Questions and answers on a minibinder for a C4-type zinc ribbon domain-containing protein

The target is a C4-type zinc ribbon domain-containing protein from the Bacteroidota/Chlorobiota group; the sequence shown may be one domain of it.

Target sequence: METRLINLYTLQLIDSHLDELEYFKGDLPQKVRDLSEKVDNLKQKISEKEQEIKNLQLKSDEADLEMVTLAEKIEKYKKQLFQVKTNKQYDALTTEIDNAEKNIEELTKQIAIYDGHIQNAKGDLETFKKELVELEEELTEKQEELAKISKENEEEELTYKHKREKILVKISKSDLALYERIRKAKDGKAVVAIRRNSCGGCFNTVPIQKIVELRQNRKIFTCEQCGRILVSDYIVEESKKLI

Starting binder, the first incumbent: SEELRRQFRALVEEFDRILEQRRAGVPKDEIKKLLRPLMKKIHKLRREYFDDDELDALFMAAAKAFKQ

Co-folded model of the target and the binder:
């Protein structure tokens, strides 16, 4: 039982050091995540706007081709007018010419609408690209700041991560599961010492009889107020030898 | 120990001066520039006294202020 408590408190000391190194980052990890999301969303908007322009250009090109076809029809029908011998034939050809000319007029109006939409979309695209440059600069700046802090702490972090790997081999899966559950729930402090008859985590008084029993190191005791694992000064002193 | 208590008091005074500047309206970015070295000093002292509750509380207070 003593060895189990020593290993759990040693793990707590290691994790407390690693947590302190993380605190040096402040809110930078969240800022980087938020900026990354904004960059990705803006890239998606740019991609969608580029596709919109491409589709509008295709529609404009299709309308232009139809106008060329209709103009060729008009020229053909005008040549045929010189060859007609009846009023009926003349009226049929002039009707076809008039219909083709009306269709060209409508296609001309459609092309003007498409070109207007293309110019508006190009304006929006330019604005989005400017915003993207600004966001990417801010993201890079925050990433560099975060990387600098991480680099400053890198050697110490690696040292304590190696110590963590070594101590985890000595801890059962059930003890580790208990530790991690409490650590997540209690601000990273799962295993604490008794200090002046109080829990070292929540500082509520622990009954004297419970303190006497826990100093025997025969079972795992938890604080009745916060649920943290309580250890004696003996366990603390033995754990210091392992770090 | 006497040396630990002396160093602790100096760090508390430094923290209090930084908080006074924050109350006086000094920008958050400038406050963070002051808090980060303080956190480093507390962290270094905790390497020798990692079981000291007052140092732990001081580090957590400084880290909380740094995150805001």
């Amino acid at each position: 039982m003593e060895t189990r408590l020593i290993n759990l408190y040693t793990l707590q000391l290691i994790d407390s050091h690693l947590d302190e190194l993380e605190y040096f980052k402040g809110d930078l990890p969240q800022k980087v995540r938020d900026l990354s999301e904004k960059v990705d969303n803006l890239k998606q908007k740019i991609s969608e706007k580029e596709q919109e322009i491409k589709n509008l250009q295709l529609k404009s090109d299709e309308a232009d081709l139809e106008m060329v076809t209709l103009a060729e029809k008009i020229e053909k029908y005008k040549k045929q007018l010189f060859q007609v011998k009846t009023n009926k034939q003349y009226d049929a050809l002039t009707t076809e010419i008039d219909n083709a000319e009306k269709n060209i007029e409508e296609l001309t109006k459609q092309i003007a609408i498409y070109d207007g939409h293309i110019q508006n979309a190009k304006g929006d695209l330019e604005t989005f690209k400017k915003e993207l440059v600004e966001l990417e600069e801010e993201l890079t700046e925050k990433q560099e700041e975060l990387a600098k802090i991480s680099k400053e702490n890198e050697e110490e972090e690696l040292t304590y991560k190696h110590k963590r790997e070594k101590i985890l081999v000595k801890i059962s899966k059930s003890d580790l599961a208990l530790y991690e559950r409490i650590r997540k729930a209690k601000d990273g402090k799962a295993v604490v010492a008794i200090r002046r008859n109080s829990c070292g985590g929540c500082f509520n008084t622990v009954p004297i009889q419970k303190i006497v029993e826990l100093r025997q190191n025969r079972k795992i005791f938890t604080c009745e107020q916060c649920g943290r694992i309580l250890v004696s000064d003996y366990i603390v002193e033995e754990s210091k030898k392992l770090i | 120990s006497e040396e630990l208590r002396r160093q602790f008091r100096a760090l508390v005074e430094e923290f209090d001066r930084i908080l006074e500047q924050r109350r006086a309206g000094v920008p958050k970015d400038e406050i963070k520039k002051l808090l980060r070295p303080l956190m480093k000093k507390i962290h270094k002292l905790r390497r020798e006294y990692f079981d000291d509750d007052e140092l732990d509380a001081l580090f957590m207070a400084a880290a909380k202020a740094f995150k805001q």

Every structure and every outcome below is computed, not measured: binding is judged by a model's own view of the interface, and no binder here is known to bind.

1. Good or bad for binding: His43→Lys? Prediction: Bad, and by a large margin; the incumbent stays. His43 sits in the binder's second helix, in the middle of the contact surface. It packs against the target's His17, Glu20, Leu21, Phe24 and Glu156, and hydrogen-bonds to both glutamates. With Lys43 the model finds no placement it trusts, so there are no new contacts to read. Lysine's charge should suit the two glutamates, so the likelier loss is the aromatic ring that rests on Leu21 and Phe24.

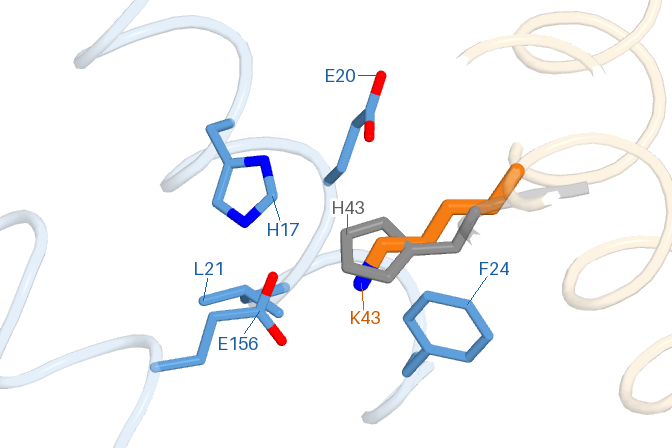
His43→Lys, with the old side chain in gray, the new one in orange and the target's His17, Glu20, Leu21, Phe24 and Glu156 in blue. Throughout, dashed lines are the polar contacts of just the one model drawn; the discussion ignores those that don't recur across predictions.

2. Should I prioritize Arg46→His when choosing which binders to make? Prediction: Yes, prioritize it; binding rises, and this candidate becomes the incumbent. Position 46 is one helical turn on from His43. Arg46 packs on the target's Glu20 and forms a salt bridge with it, but its positive charge also lies near the target's Lys189. His46 still packs on Glu20 and swaps the salt bridge for a hydrogen bond. A possible reason for the gain is that histidine, smaller and mostly uncharged, keeps hold of Glu20 without crowding Lys189 with like charge.

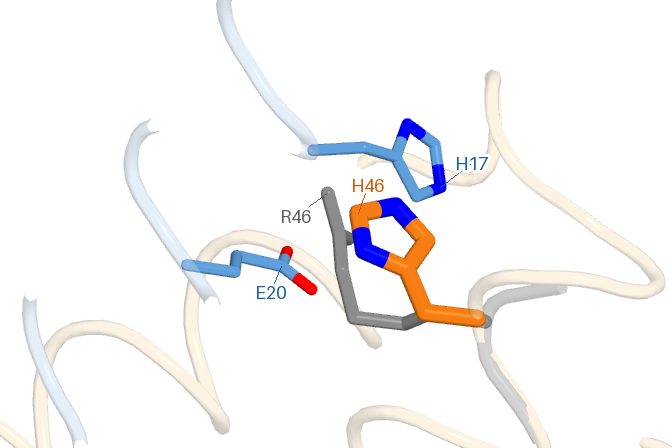
Arg46→His, shown with the target's His17 and Glu20.

3. Suppose Lys67→Ala were present. Would this binder become a poorer binder of the target? Prediction: No, about as good as before; the incumbent stays. Lys67 is the next-to-last residue of the binder, at the end of its third helix, where it packs on the target's Gly26. Ala67 makes only a marginal contact with the target's Asp27, and elsewhere the binder's Phe50 loses its packing on the target's Leu13. The flat outcome suggests that lysine's long, charged side chain adds little here.

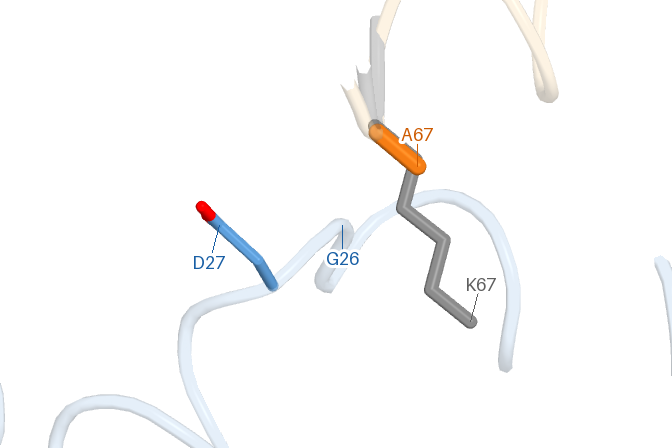
Lys67→Ala, shown with the target's Gly26 and Asp27.

4. What does Lys67→Pro do to the strength of the complex? Prediction: Weakens it severely; the incumbent stays. The starting point is again Lys67 packed on the target's Gly26, but with Pro67 the model no longer settles on a credible complex. Losing the lysine contact is unlikely to be the cause, since alanine loses it too at no clear cost. The trouble probably lies with proline itself, which fits poorly into a helix.

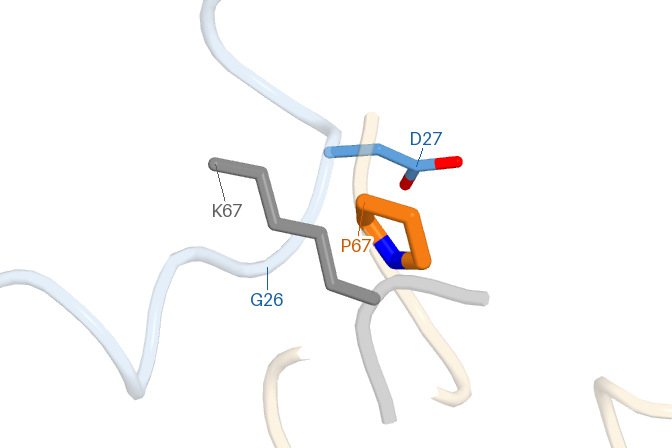
Lys67→Pro, with the variant laid onto the earlier design's pose, beside the target's Gly26 and Asp27.

5. Is binding gained or reduced with Phe66→Leu? Prediction: Gained; this candidate becomes the incumbent, now carrying His46 and Leu66. Phe66 lies near the end of the third helix and packs on the target's Phe24 and Gly26. Leu66 packs on the same two residues, so the direct contacts barely change. Elsewhere, the side chain of the binder's Arg36 picks up a hydrogen bond to the backbone of the target's Phe24. It may be that a smaller greasy side chain is enough at this spot, though the contacts alone don't settle why it does better.

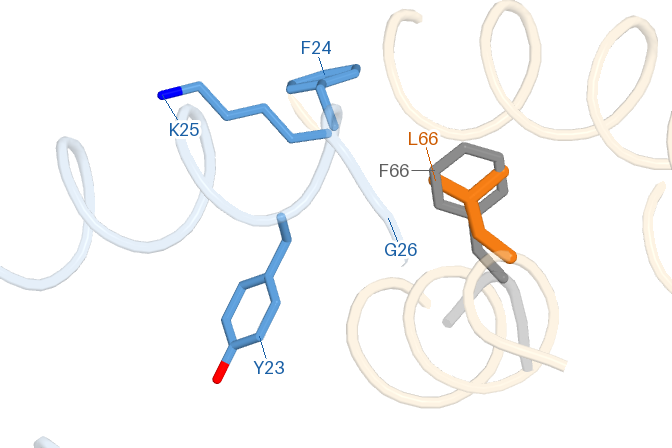
Phe66→Leu, shown with the target's Tyr23, Phe24, Lys25 and Gly26.

6. Before I put Asp51→Gln on the order sheet, tell me: does it hurt binding to the target? Prediction: Yes, binding suffers; the incumbent stays. Asp51 is in the loop between the second and third helices. It forms a salt bridge with the target's Lys240, its backbone hydrogen-bonds to the target's Arg195, and its charge sits near the like-charged Glu237 of the target. Gln51 keeps the backbone bond and gains both packing and a hydrogen bond on the target's Tyr9, while the neighboring Phe50 now packs on Lys240. Those gains don't make up the difference, probably because the neutral glutamine gives up the charge pairing with Lys240.

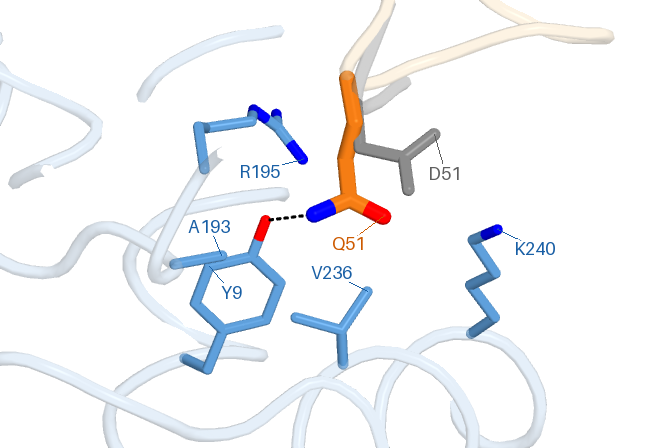
Asp51→Gln, shown with the target's Tyr9, Ala193, Arg195, Val236 and Lys240.

7. Good or bad for binding: Phe59→Val? Prediction: Bad; the incumbent stays. Phe59, in the third helix, packs on the target's Glu20, Tyr23 and Phe24. Val59 keeps the first two and loses Phe24, and the binder's Leu66 also lets go of Phe24 and Gly26. There are small compensations: the binder's Asp29 forms a salt bridge with the target's Lys31, Asp53 packs on Arg195, and Asp56 no longer sits close to Glu20. The likely reason for the drop is size, as valine is too small to cover what the phenylalanine ring covers.

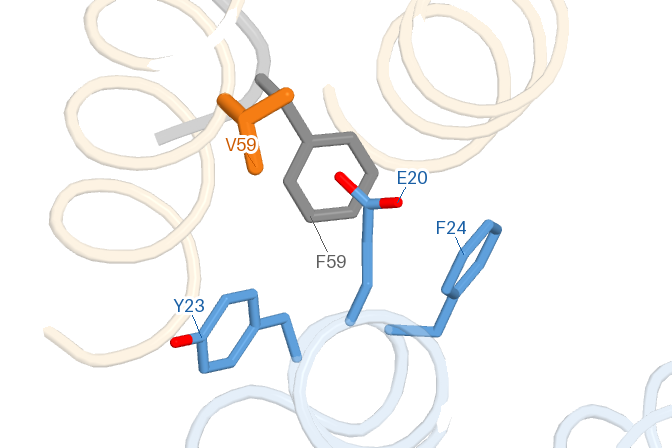
Phe59→Val, shown with the target's Glu20, Tyr23 and Phe24.

8. Should I prioritize Lys67→Ser when choosing which binders to make? Prediction: No particular reason; binding is about unchanged, and the incumbent stays. Lys67 packs on the target's Gly26, as before. Ser67 leaves only faint contact with Gly26 and Asp27. Like alanine, serine is small and uncharged and costs nothing clear, which again suggests that this end of the helix contributes little through its side chain.

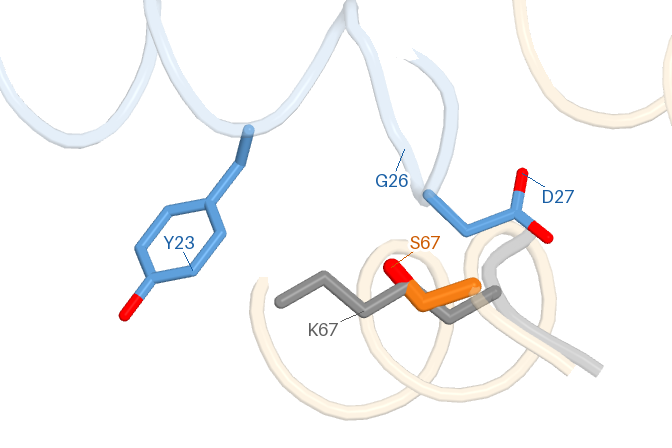
Lys67→Ser, shown with the target's Tyr23, Gly26 and Asp27.

9. Suppose Arg36→Gln were present. Would this binder become a poorer binder of the target? Prediction: Yes, a poorer one; the incumbent stays. Arg36, in the second helix, does three things: its side chain hydrogen-bonds to the backbone of the target's Phe24, forms a salt bridge with the target's Glu145, and packs on the target's Ile149. Gln36 keeps only the hydrogen bond. Elsewhere the binder's Asp53 gains packing on Arg195, which does not rescue the candidate. The natural inference is that arginine's charge and length both matter here.

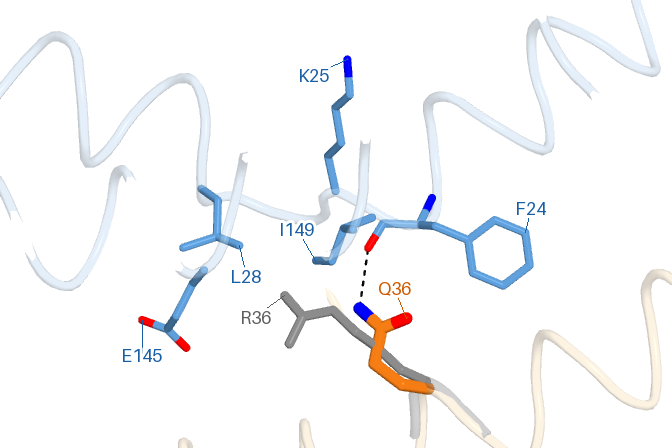
Arg36→Gln, shown with the target's Phe24, Lys25, Leu28, Glu145 and Ile149.

10. What does His46→Arg do to the strength of the complex? Prediction: Weakens it; the incumbent stays. This puts the original residue back, now beside Leu66. His46 hydrogen-bonds to the target's Glu20; Arg46 packs on Glu20 and forms a salt bridge with it. Phe50 also gains packing on Lys240, and the binder's Asp51 and Asp56 move out of the reach of like charges on the target. On paper these contacts look richer, so they don't explain the drop. Nor does the earlier closeness to Lys189 reappear, which leaves that explanation for histidine's advantage unconfirmed.

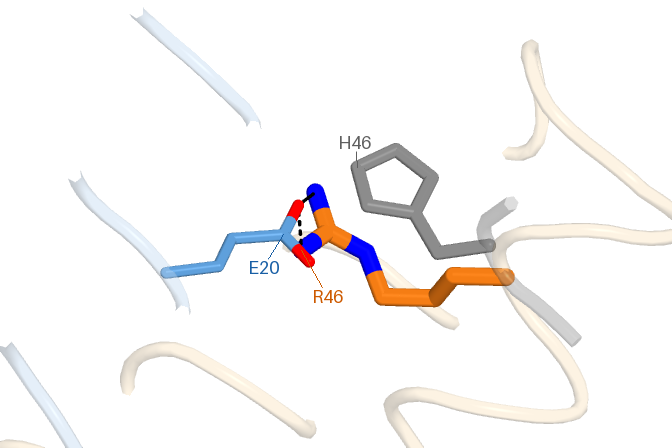
His46→Arg, shown with the target's Glu20.

11. Is binding gained or reduced with His46→Tyr? Prediction: Reduced, and heavily; the incumbent stays. His46 holds the target's Glu20 by a hydrogen bond. With Tyr46 the model can't commit to any arrangement of the two proteins, so no replacement contact can be described. Tyrosine is aromatic and can hydrogen-bond, as histidine can, so its greater bulk is a plausible culprit, but only a guess.

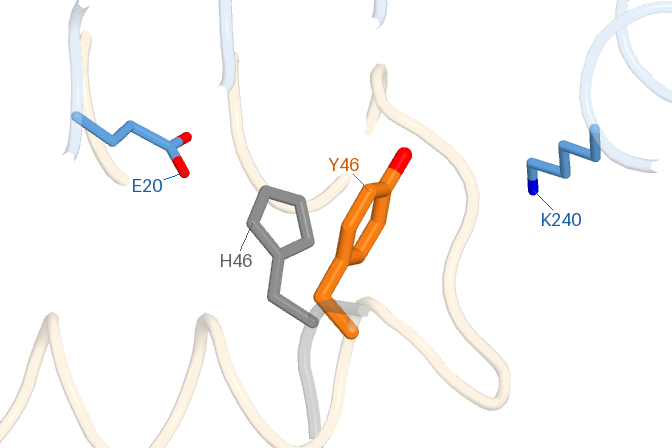
His46→Tyr, shown with the target's Glu20 and Lys240.

12. Before I put Phe50→Pro on the order sheet, tell me: does it hurt binding to the target? Prediction: No, it actually helps; this candidate becomes the incumbent, carrying His46, Leu66 and Pro50. Phe50 is in the loop after the second helix and packs on the target's Leu13 and Ile243. Pro50 packs on the same pair. The contacts therefore don't account for the gain; they show only that a smaller, non-aromatic side chain can still cover this greasy patch.

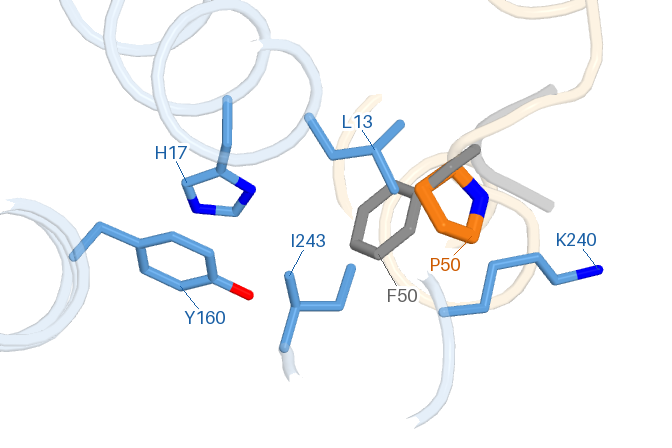
Phe50→Pro, shown with the target's Leu13, His17, Tyr160, Lys240 and Ile243.

13. Good or bad for binding: Asp53→Tyr? Prediction: Neither good nor bad; the incumbent stays. Asp53, at the start of the third helix, packs on the target's Arg195 and forms a salt bridge with it. Tyr53 loses the salt bridge but still packs on Arg195. Since the outcome hardly moves, that salt bridge appears to be worth little overall, or the tyrosine's packing makes up for it.

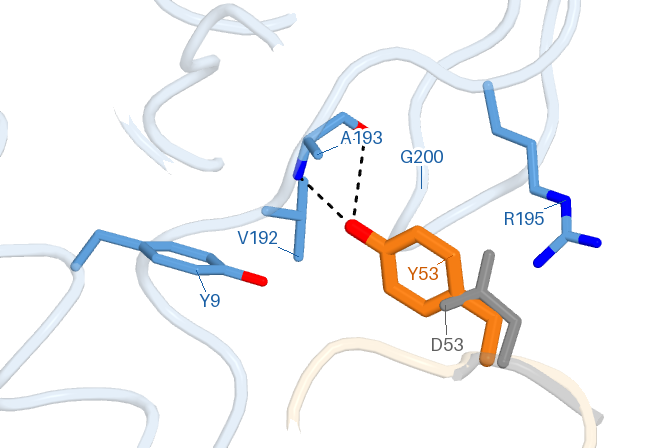
Asp53→Tyr, shown with the target's Tyr9, Val192, Ala193, Arg195 and Gly200.

14. Should I prioritize Asp56→Gln when choosing which binders to make? Prediction: No particular reason; binding is about unchanged, and the incumbent stays. Asp56, in the third helix, forms a salt bridge with the target's Lys189 while sitting uncomfortably near the like-charged Glu20. Gln56 is neutral, so both effects go, and it packs on Lys189 and hydrogen-bonds to it instead. One polar link seems to stand in for the other.

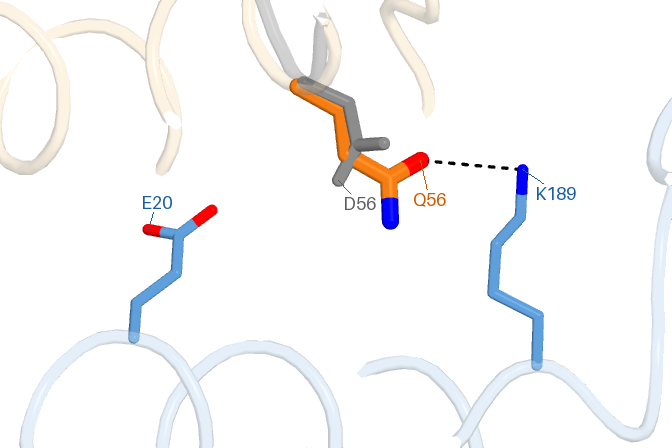
Asp56→Gln, shown with the target's Glu20 and Lys189.

15. Suppose Asp53→Gly were present. Would this binder become a poorer binder of the target? Prediction: No, about as good as before; the incumbent stays. Asp53's packing and salt bridge with the target's Arg195 both vanish, and Gly53 has no lasting contact with the target at all. With even an absent side chain tolerated, the contact with Arg195 looks dispensable.

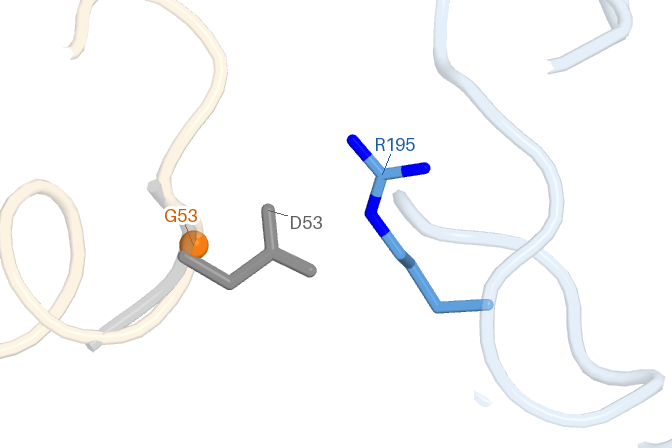
Asp53→Gly, shown with the target's Arg195.

16. What does Asp56→Leu do to the strength of the complex? Prediction: Weakens it; the incumbent stays. Asp56's salt bridge with the target's Lys189 goes, as does its closeness to Glu20. Leu56 merely packs on Lys189, and the binder's Arg47 gains packing on the target's Glu156. Glutamine holds its ground here and leucine doesn't, so the likely difference is polarity: a greasy side chain offers Lys189 no polar partner.

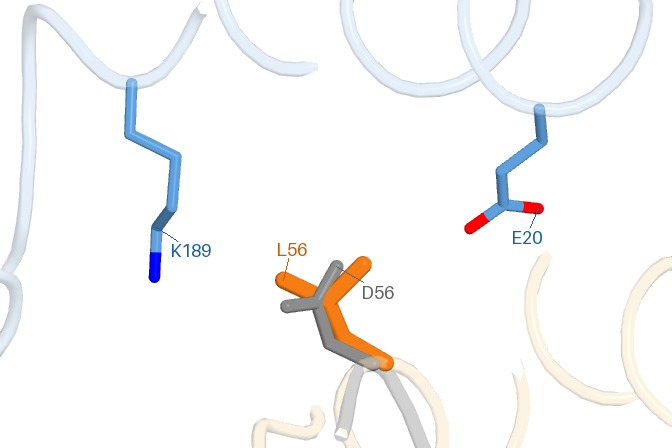
Asp56→Leu, shown with the target's Glu20 and Lys189.

The overall best is the last incumbent, the starting binder with Arg46→His, Phe66→Leu and Phe50→Pro. It is predicted to be far better than the start, with a confidently modelled interface.

Final binder: SEELRRQFRALVEEFDRILEQRRAGVPKDEIKKLLRPLMKKIHKLHREYPDDDELDALFMAAAKALKQ

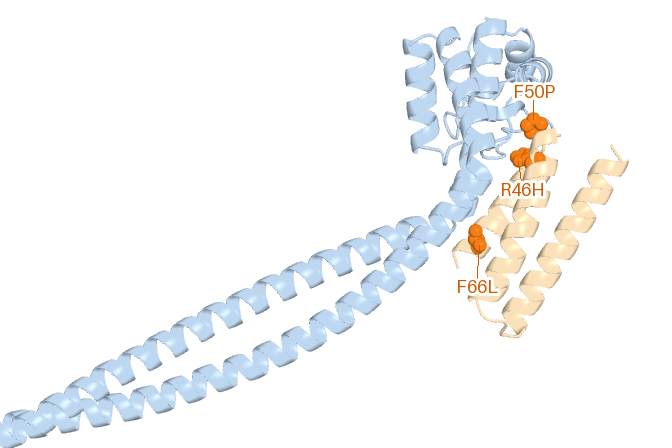
The whole final complex, with the target in pale blue, the binder in pale orange, and the side chains that differ from the start as orange spheres.

What does this target want from a binder? The predictions favor a greasy center with charges matched around it. The target's Tyr23 and Phe24 form the core of the site, and the binder's Phe59 should stay large and aromatic to cover them; valine is too little. Met39, Met60 and Ala63 also pack there but are untested. Position 66 does better with leucine than with phenylalanine, and position 50, facing Leu13 and Ile243, does better with proline than with phenylalanine, so bigger is not always better at the edges.

Around that center, the target's acidic residues favor particular partners. Keep His43, which meets Glu20 and Glu156; lysine there is predicted to be ruinous. Keep Arg36 for Glu145 and Ile149, because glutamine falls short. At position 46, facing Glu20, histidine is favored over arginine and far over tyrosine, for reasons the contacts leave open. Lys40 and Arg47 form salt bridges with Glu152 and Glu156, but neither has been varied.

On the target's basic side, keep Asp51 for Lys240, where glutamine is weaker. Position 56, facing Lys189, needs a polar side chain, either aspartate or glutamine, and not leucine. Position 53 is permissive, as aspartate, tyrosine and glycine all come out about equal. Position 67 accepts lysine, alanine or serine, but proline should be avoided there.

The broader lesson is that a contact's presence doesn't prove its worth. Some salt bridges here can go at no clear cost, while some gains arrive with hardly any change in contacts.